Q: The target is a virion structural protein, or possibly one domain of it: MSSLKTTIRAGIGYESKKSLDQRDVVDTVTASPDILLGSGTGTGKADIAFCDTRTLAASSSENLDLAGGITDAFGATVNFVKVKAIEIENPAASLSNLTIGASGANAFVGPFADASDGIVLKPGEKVILVSPAGWPVTPATADILKVANSAGGSVDYKIKIVGASA

The starting minibinder is: QAREREERAEFIASLIELARQLRKIMKKREEKGKTNPVKVIMVYRRAPGSTIQPFPAMFSTLEEIDEVLRELEEARRELEQ

Backbone model:
């Protein structure tokens, strides 16, 4: 069966090449993973992932239930006990702003300070929020991550969540 | 060109807005005594054909995001001259 290895890259890599008469000189800097999560449930480890492109019509929203309301790429129901990384992207081609969080009732507060906090992502913006110790998810009472679209048009937003089953 | 300058100025303003949102949340977390680290990575990706380069910014503390904000504000002022 598969195991989960998580790499979160935050570095800048580049390659610079100069051709000379007798040889090429290449200056290569490869971004190292900034944060690695091993396989498992303890601090610095993860064993569940969710990755999806999701569509929201203009002026609509959805509640992602992190404790059993979403399915992974294998078709299995995902039950986060802890969330360790969240990546959310509003693609550059979008005509709308996307709001993440401000979840209200039954909020997964996690990286936020309270249930009313949200982050607005304009087209082309992405945020990655990371805690290797993890943020707790409590089924039914603290498990909702809300994603809301503004009035500009339909958005196909991208989301990745990595975390632990225990 | 003036058009390129305007596009770059709008891009920088957008990043400042996002960074300020993240700063506000981080400050509220500190005031509530939430001490678990949050590493925040802010990335802007362009539509195809844009001349504006991607701008990743990374921070874990209010000091680091304040430094990012100072740099962005300076860059914005330079474009407005």
């Amino acid at each position: 069966m598969s195991s989960l290895k998580t790499t979160i890259r935050a570095g800048i890599g580049y390659e610079s090449k100069k051709s000379l008469d007798q040889r090429d000189v290449v200056d290569t800097v490869t971004a190292s993973p900034d944060i690695l999560l091993g396989s498992g449930t303890g601090t610095g480890k993860a064993d569940i992932a969710f990755c999806d492109t999701r569509t929201l019509a203009a002026s609509s929203s959805e509640n992602l239930d992190l404790a059993g309301g979403i399915t992974d790429a294998f078709g299995a129901t995902v039950n986060f006990v802890k969330v360790k990384a969240i990546e959310i992207e509003n693609p550059a081609a979008s005509l709308s702003n996307l709001t993440i969080g401000a979840s209200g009732a039954n909020a997964f507060v996690g990286p936020f300070a309270d249930a009313s906090d949200g982050i607005v992502l304009k087209p082309g913006e992405k945020v990655i929020l990371v805690s290797p110790a993890g943020w707790p998810v409590t089924p039914a009472t603290a498990d909702i991550l809300k994603v809301a679209n503004s009035a500009g048009g339909s958005v196909d937003y991208k989301i990745k969540i990595v975390g632990a089953s225990a | 060109q003036a058009r390129e300058r305007e596009e770059r100025a709008e891009f920088i303003a957008s990043l400042i807005e996002l960074a300020r949102q993240l700063r506000k949340i981080m400050k509220k977390r500190e005031e509530k005594g939430k001490t678990n680290p949050v590493k925040v990575i802010m990335v802007y990706r362009r539509a195809p054909g844009s001349t504006i380069q991607p701008f990743p910014a990374m921070f874990s503390t209010l000091e680091e995001i304040d430094e990012v904000l100072r740099e962005l504000e300076e860059a914005r002022r330079e474009l407005e001259q």

A: All structures here are predicted, and every change in binding is a model's estimate rather than a measurement.

Q: What do K39L and V43Y, in the binder's first strand, do?

A: The mutant is computed to be neutral, so the starting design remains the incumbent. Both positions keep their backbone hydrogen bonds to the target's V130 and K126. Strand pairing uses the main chain, which may explain the tolerance.

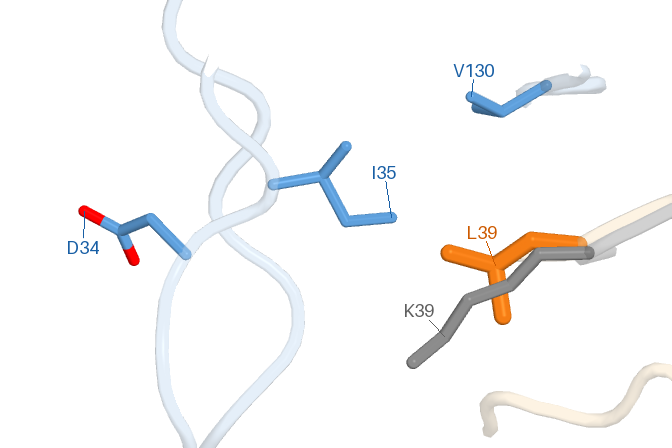
K39L near the target's I35 and V130, with the old side chain gray, the new orange and target residues blue. These views use one predicted model apiece and draw its polar contacts as dashes; the description keeps to bonds found in a majority of the models.

Q: And I25G with R29M, in the first helix?

A: That is predicted to bind far more weakly, with no reliable pose. I25 lies against the target's F112, D117 and I119, while R29 hydrogen-bonds to the backbone of its G110 and F112. Glycine has no side chain and methionine cannot donate those bonds, so either loss could matter.

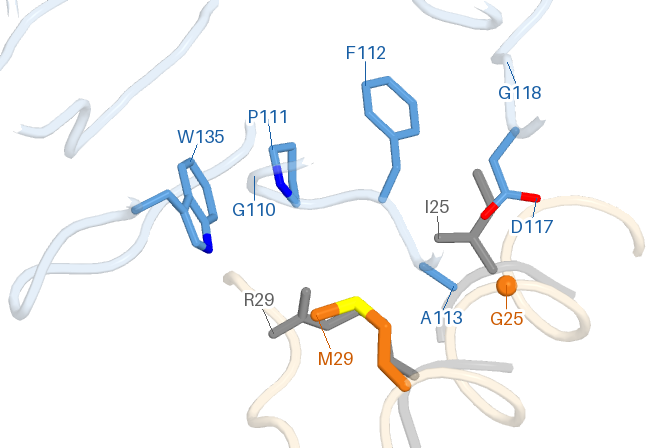
I25G and R29M, overlaid on the earlier pose, near the target's F112 and D117.

Q: What about L18Y and I25V in that helix, plus V38T in a loop?

A: The mutant is far inferior by the score. Y18 adds hydrogen bonds to the target's backbone and T38 reaches its L129, but the shorter V25 loses its I119, and the binder's L22 loses the target's V127. Poorer hydrophobic packing may outweigh the gains.

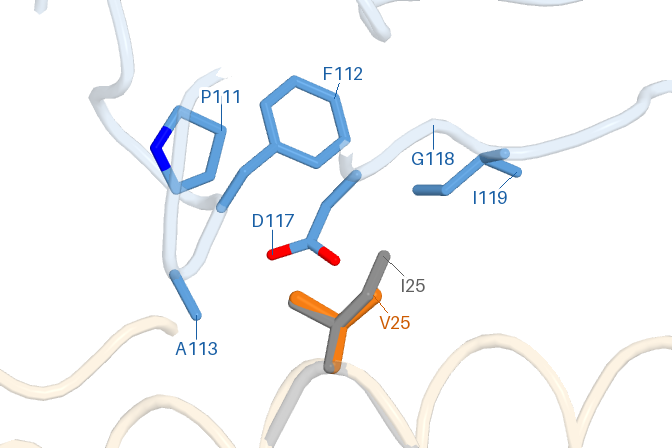
I25V near the target's F112 and I119.

Q: How do the helix edits S14N and L18N fare?

A: They are computed to be unfavorable. Position 14 switches its hydrogen bond from the target's E125 to K122, and position 18 trades nonpolar contact with its L121 for a bond to E125. Neither edit can be blamed individually.

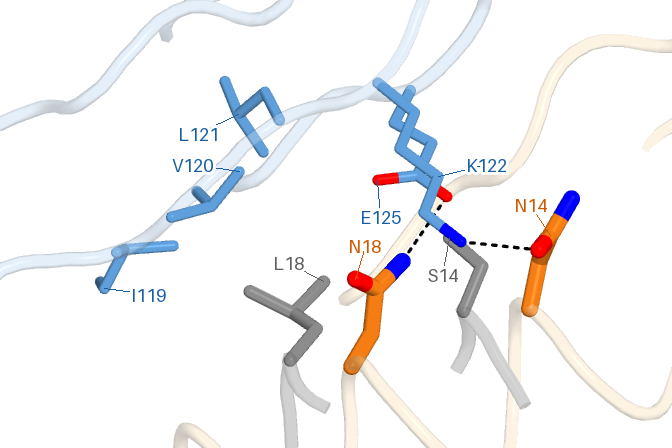
S14N and L18N near the target's L121, K122 and E125.

Q: Staying in the helix, what of L15A with I25K?

A: This mutant is much less likely to bind, by the model, and has no dependable pose. L15 only grazes the target's E125. I25K puts a charge against the target's oily F112 and I119, making it the likelier cause.

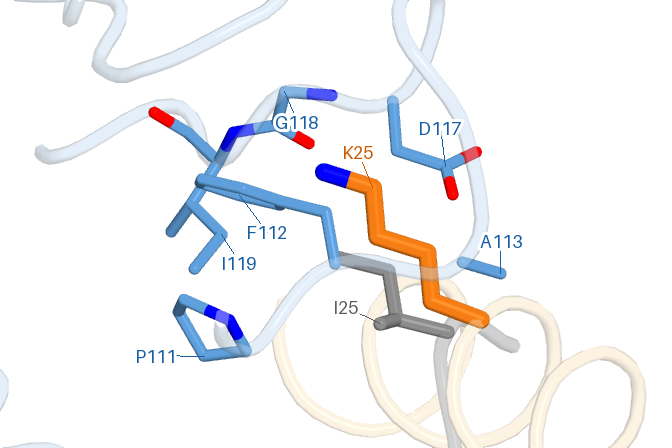
I25K, overlaid on the earlier pose, near the target's F112 and I119.

Q: And K39Y, the loop edit R45Y and the second-strand edit M58G?

A: They are level with the incumbent by the score, although the pose shifts. Y39 leaves the target's I35 and V130 for its L129 and P111 backbone. Positions 45 and 58 lose the target's G124 and A10, so those contacts seem dispensable in this pose.

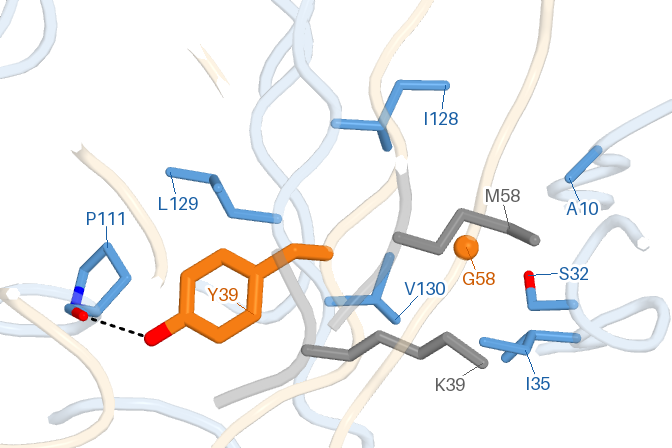
K39Y and M58G near the target's A10, I35 and L129.

Q: What happens with I25M and R45I?

A: Predicted binding hardly moves. Methionine, nonpolar like isoleucine, still covers the target's F112 and I119. I45 keeps the backbone bond to its G124 and adds contact with E89 and K126.

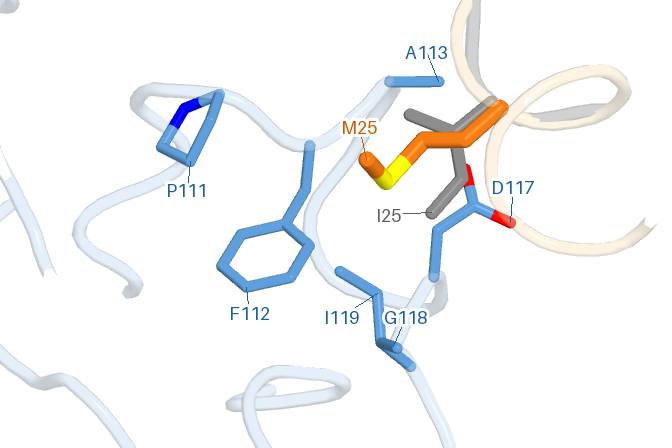
I25M near the target's F112 and I119.

Q: What about Y44K and A57F, one in each strand?

A: The mutant is predicted to bind more tightly and becomes the incumbent. Y44 merely brushes the target's G124 and E125, whereas K44 forms a salt bridge with E125 and a hydrogen bond to the P123 backbone. That charge pairing plausibly helps, even as the binder's S14 lets go of E125. F57 makes no steady contact, but could act through the fold.

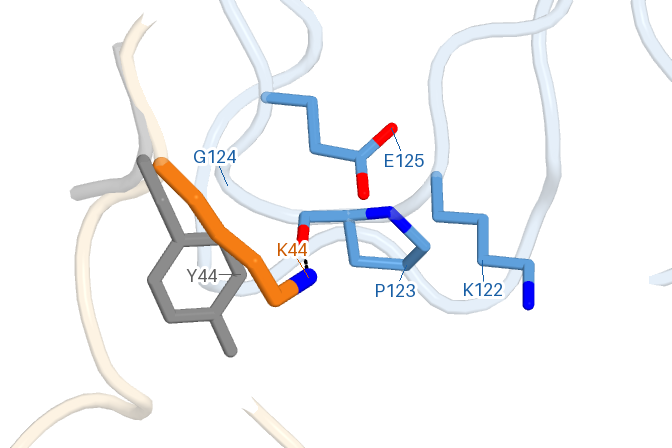
Y44K near the target's P123 and E125.

Q: On that background, how do L18N, the strand edit V40M and the loop edit P56F do?

A: They are computed to be neutral. N18 again gives up the target's L121, M40 stays on its L129, and F56 extends from its A10 to G11 and I12. The added nonpolar contact may offset the loss.

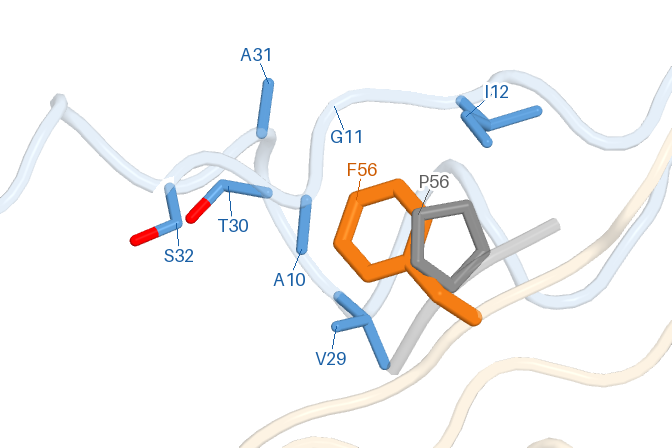
P56F near the target's A10, G11 and I12, with the old binder overlaid on the new pose.

Q: And L22W in the helix, with R46W and Q53K in a loop?

A: The mutant is about as likely to bind, by the model. W22 adds the target's F112 and L129 to leucine's partners, I119 and V127, but the binder's I25 loses I119. The large ring seems to redistribute packing. Neither new loop residue holds a contact.

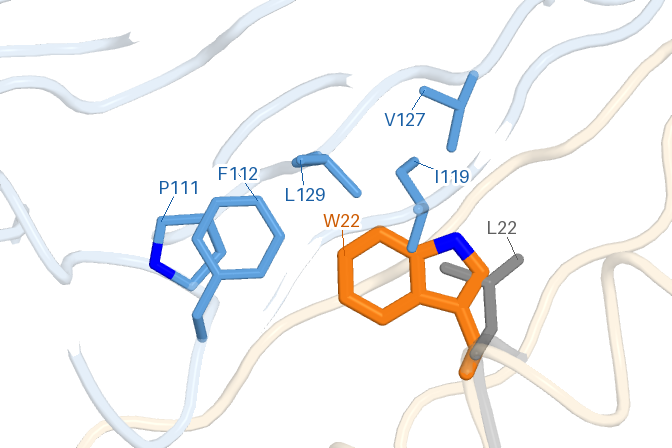
L22W near the target's F112, I119, V127 and L129.

Q: What of R29Y, the strand edit M42S and P56K?

A: The result is inferior by the score, and the pose moves. Y29 keeps the hydrogen bond to the target's G110 and gains one to W135, but loses the one to F112. S42 makes a backbone bond with the target's K126, while K56 gives up its A10. No single cause stands out.

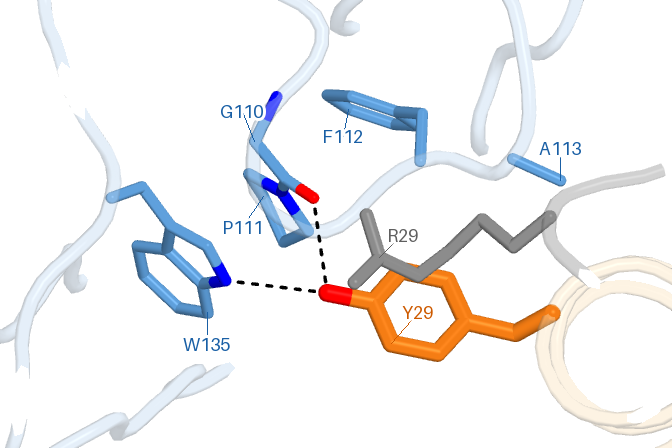
R29Y near the target's G110, F112 and W135.

Q: How about K28I in the helix, with K39R and M42L?

A: Weaker binding is predicted. R39 keeps lysine's contacts and L42 gains the target's V127, but I28 cannot form K28's salt bridges to its D114 and D117. Losing that charge pairing is the likeliest explanation.

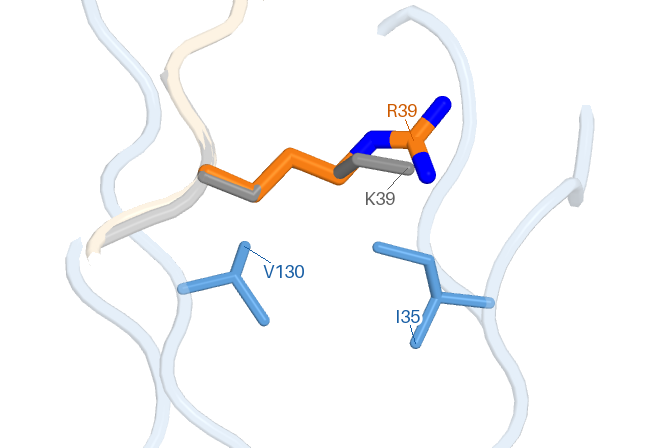
K39R near the target's I35 and V130.

Q: And V38L, V43M and, in the second helix, A75R?

A: The combination is computed to be favorable and becomes the incumbent. L38 keeps the target's L129 and W135 but drops P111, M43 retains the contacts with its K126, and R75 has no steady partner. Elsewhere, the binder's S14 regains the target's E125, R29 bonds to the P111 backbone, and R45 reaches A92. The edited residues' own contacts don't explain the gain.

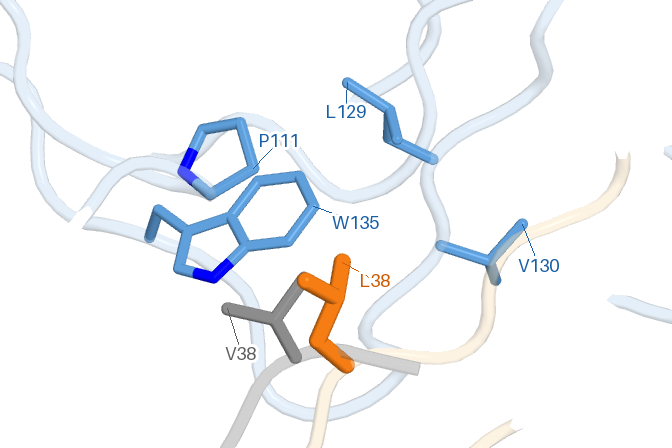
V38L near the target's L129 and W135.

Q: What do R20K and L22F in the first helix do alongside M58A?

A: They make little difference by the score. Position 20 stays off the interface, and A58 loses the target's A10. F22 adds the target's L129 while the binder's I25 loses I119, much as with tryptophan.

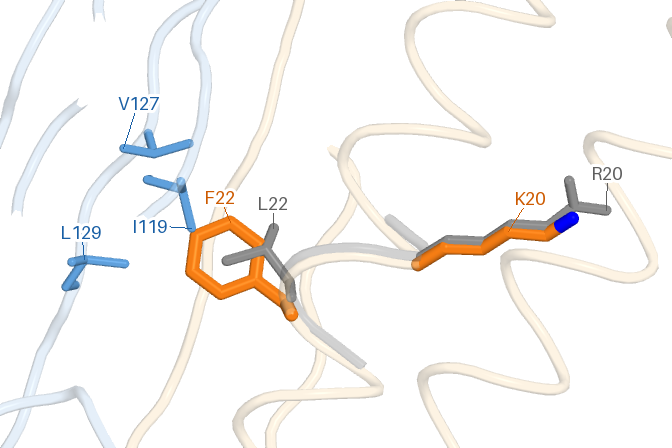
R20K and L22F, with the target's I119, V127 and L129.

Q: And the loop edit N36I with K39Y?

A: Predicted binding is essentially unchanged. I36 stays against the target's W135 but loses asparagine's hydrogen bonds to S131 and G134. Y39 preserves the strand pairing and adds contact with the target's V130, perhaps compensating.

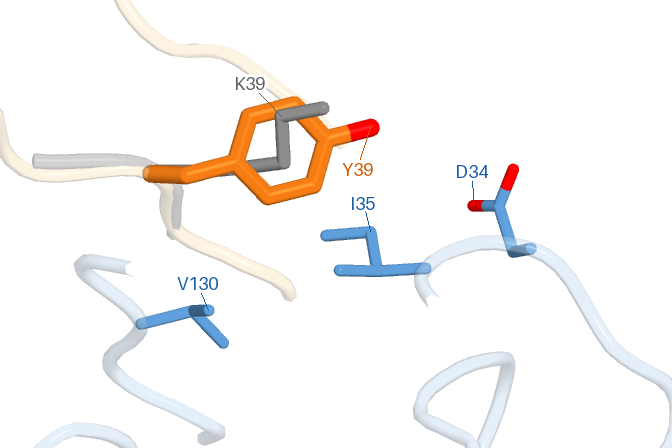
K39Y near the target's I35 and V130.

Q: What about L22E with M42F?

A: The mutant is far less likely to bind, by the model. F42 gains contact and a backbone bond with the target's K126, but E22 loses its V127 and sets a carboxylate against I119. Burying a charge on this nonpolar patch is probably costly.

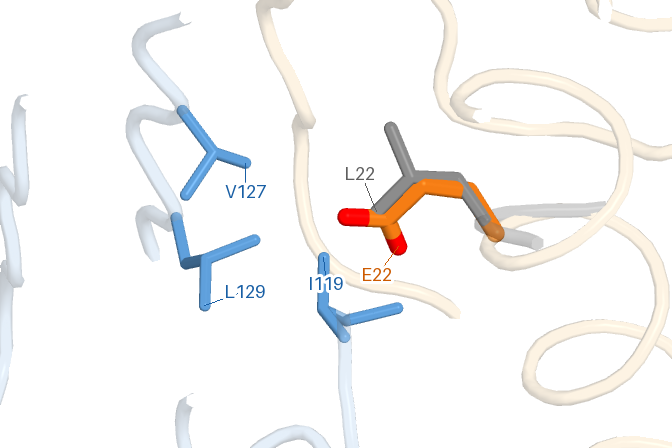
L22E near the target's I119 and V127.

Q: And L22M, with F59V in the second strand and E71D in the second helix?

A: They are computed to be unfavorable. M22 exchanges the target's V127 for L129, and the binder's L18 loses the target's L121, though R45 gains a salt bridge to E89. Positions 59 and 71 make no steady target contact, so altered binder folding could also contribute.

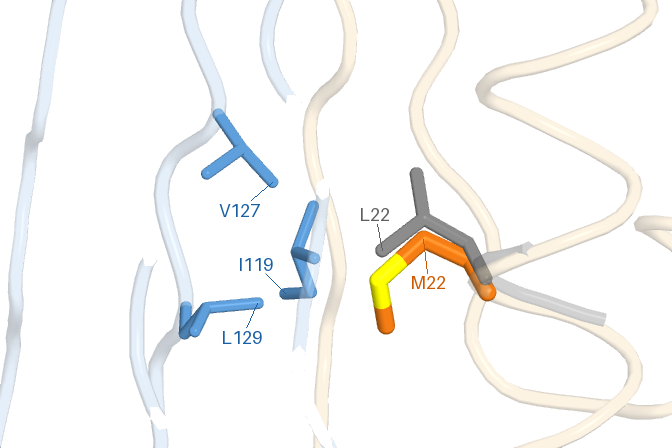
L22M near the target's I119, V127 and L129.

Q: Which design comes out best overall?

A: The one carrying Y44K, A57F, V38L, V43M and A75R. It has a confidently modelled interface and is predicted to bind far more tightly than the start: QAREREERAEFIASLIELARQLRKIMKKREEKGKTNPLKVIMMKRRAPGSTIQPFPFMFSTLEEIDEVLRELEERRRELEQ

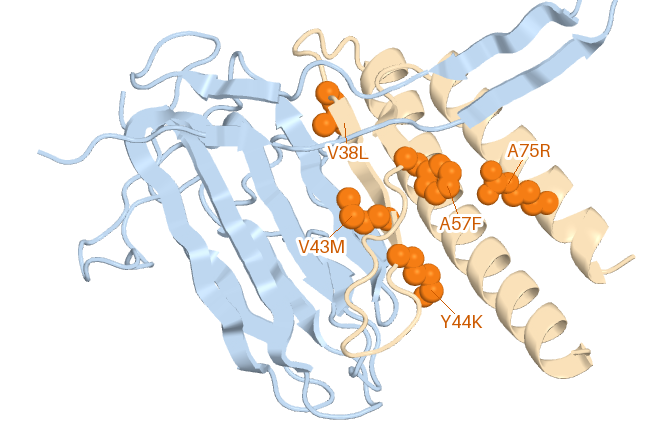
The final complex, with the target pale blue, the binder pale orange and the changed side chains as orange spheres.

Q: What does this target want from a binder?

A: The predictions favor a helix that covers the target's F112, I119 and V127 with sizeable nonpolar residues: leucine or an aromatic at binder position 22, and isoleucine or methionine at 25. Around that patch, they favor lysine at 28 facing the target's D114 and D117, arginine at 29 bonding to its backbone from G110 to F112, and lysine at 44 facing its E125.

Binder positions 39, 41 and 43 pair with the target's V130, I128 and K126 through the backbone, and 39 and 43 accept varied side chains. Nonpolar residues at 38 and 40 cover the target's L129.

The predictions argue against a charge at 22 or 25, a smaller residue at 25, and removing the positive charge at 28 or 29. Every mutant combines edits, so these preferences are inferences, and extra contacts alone often bring no predicted gain.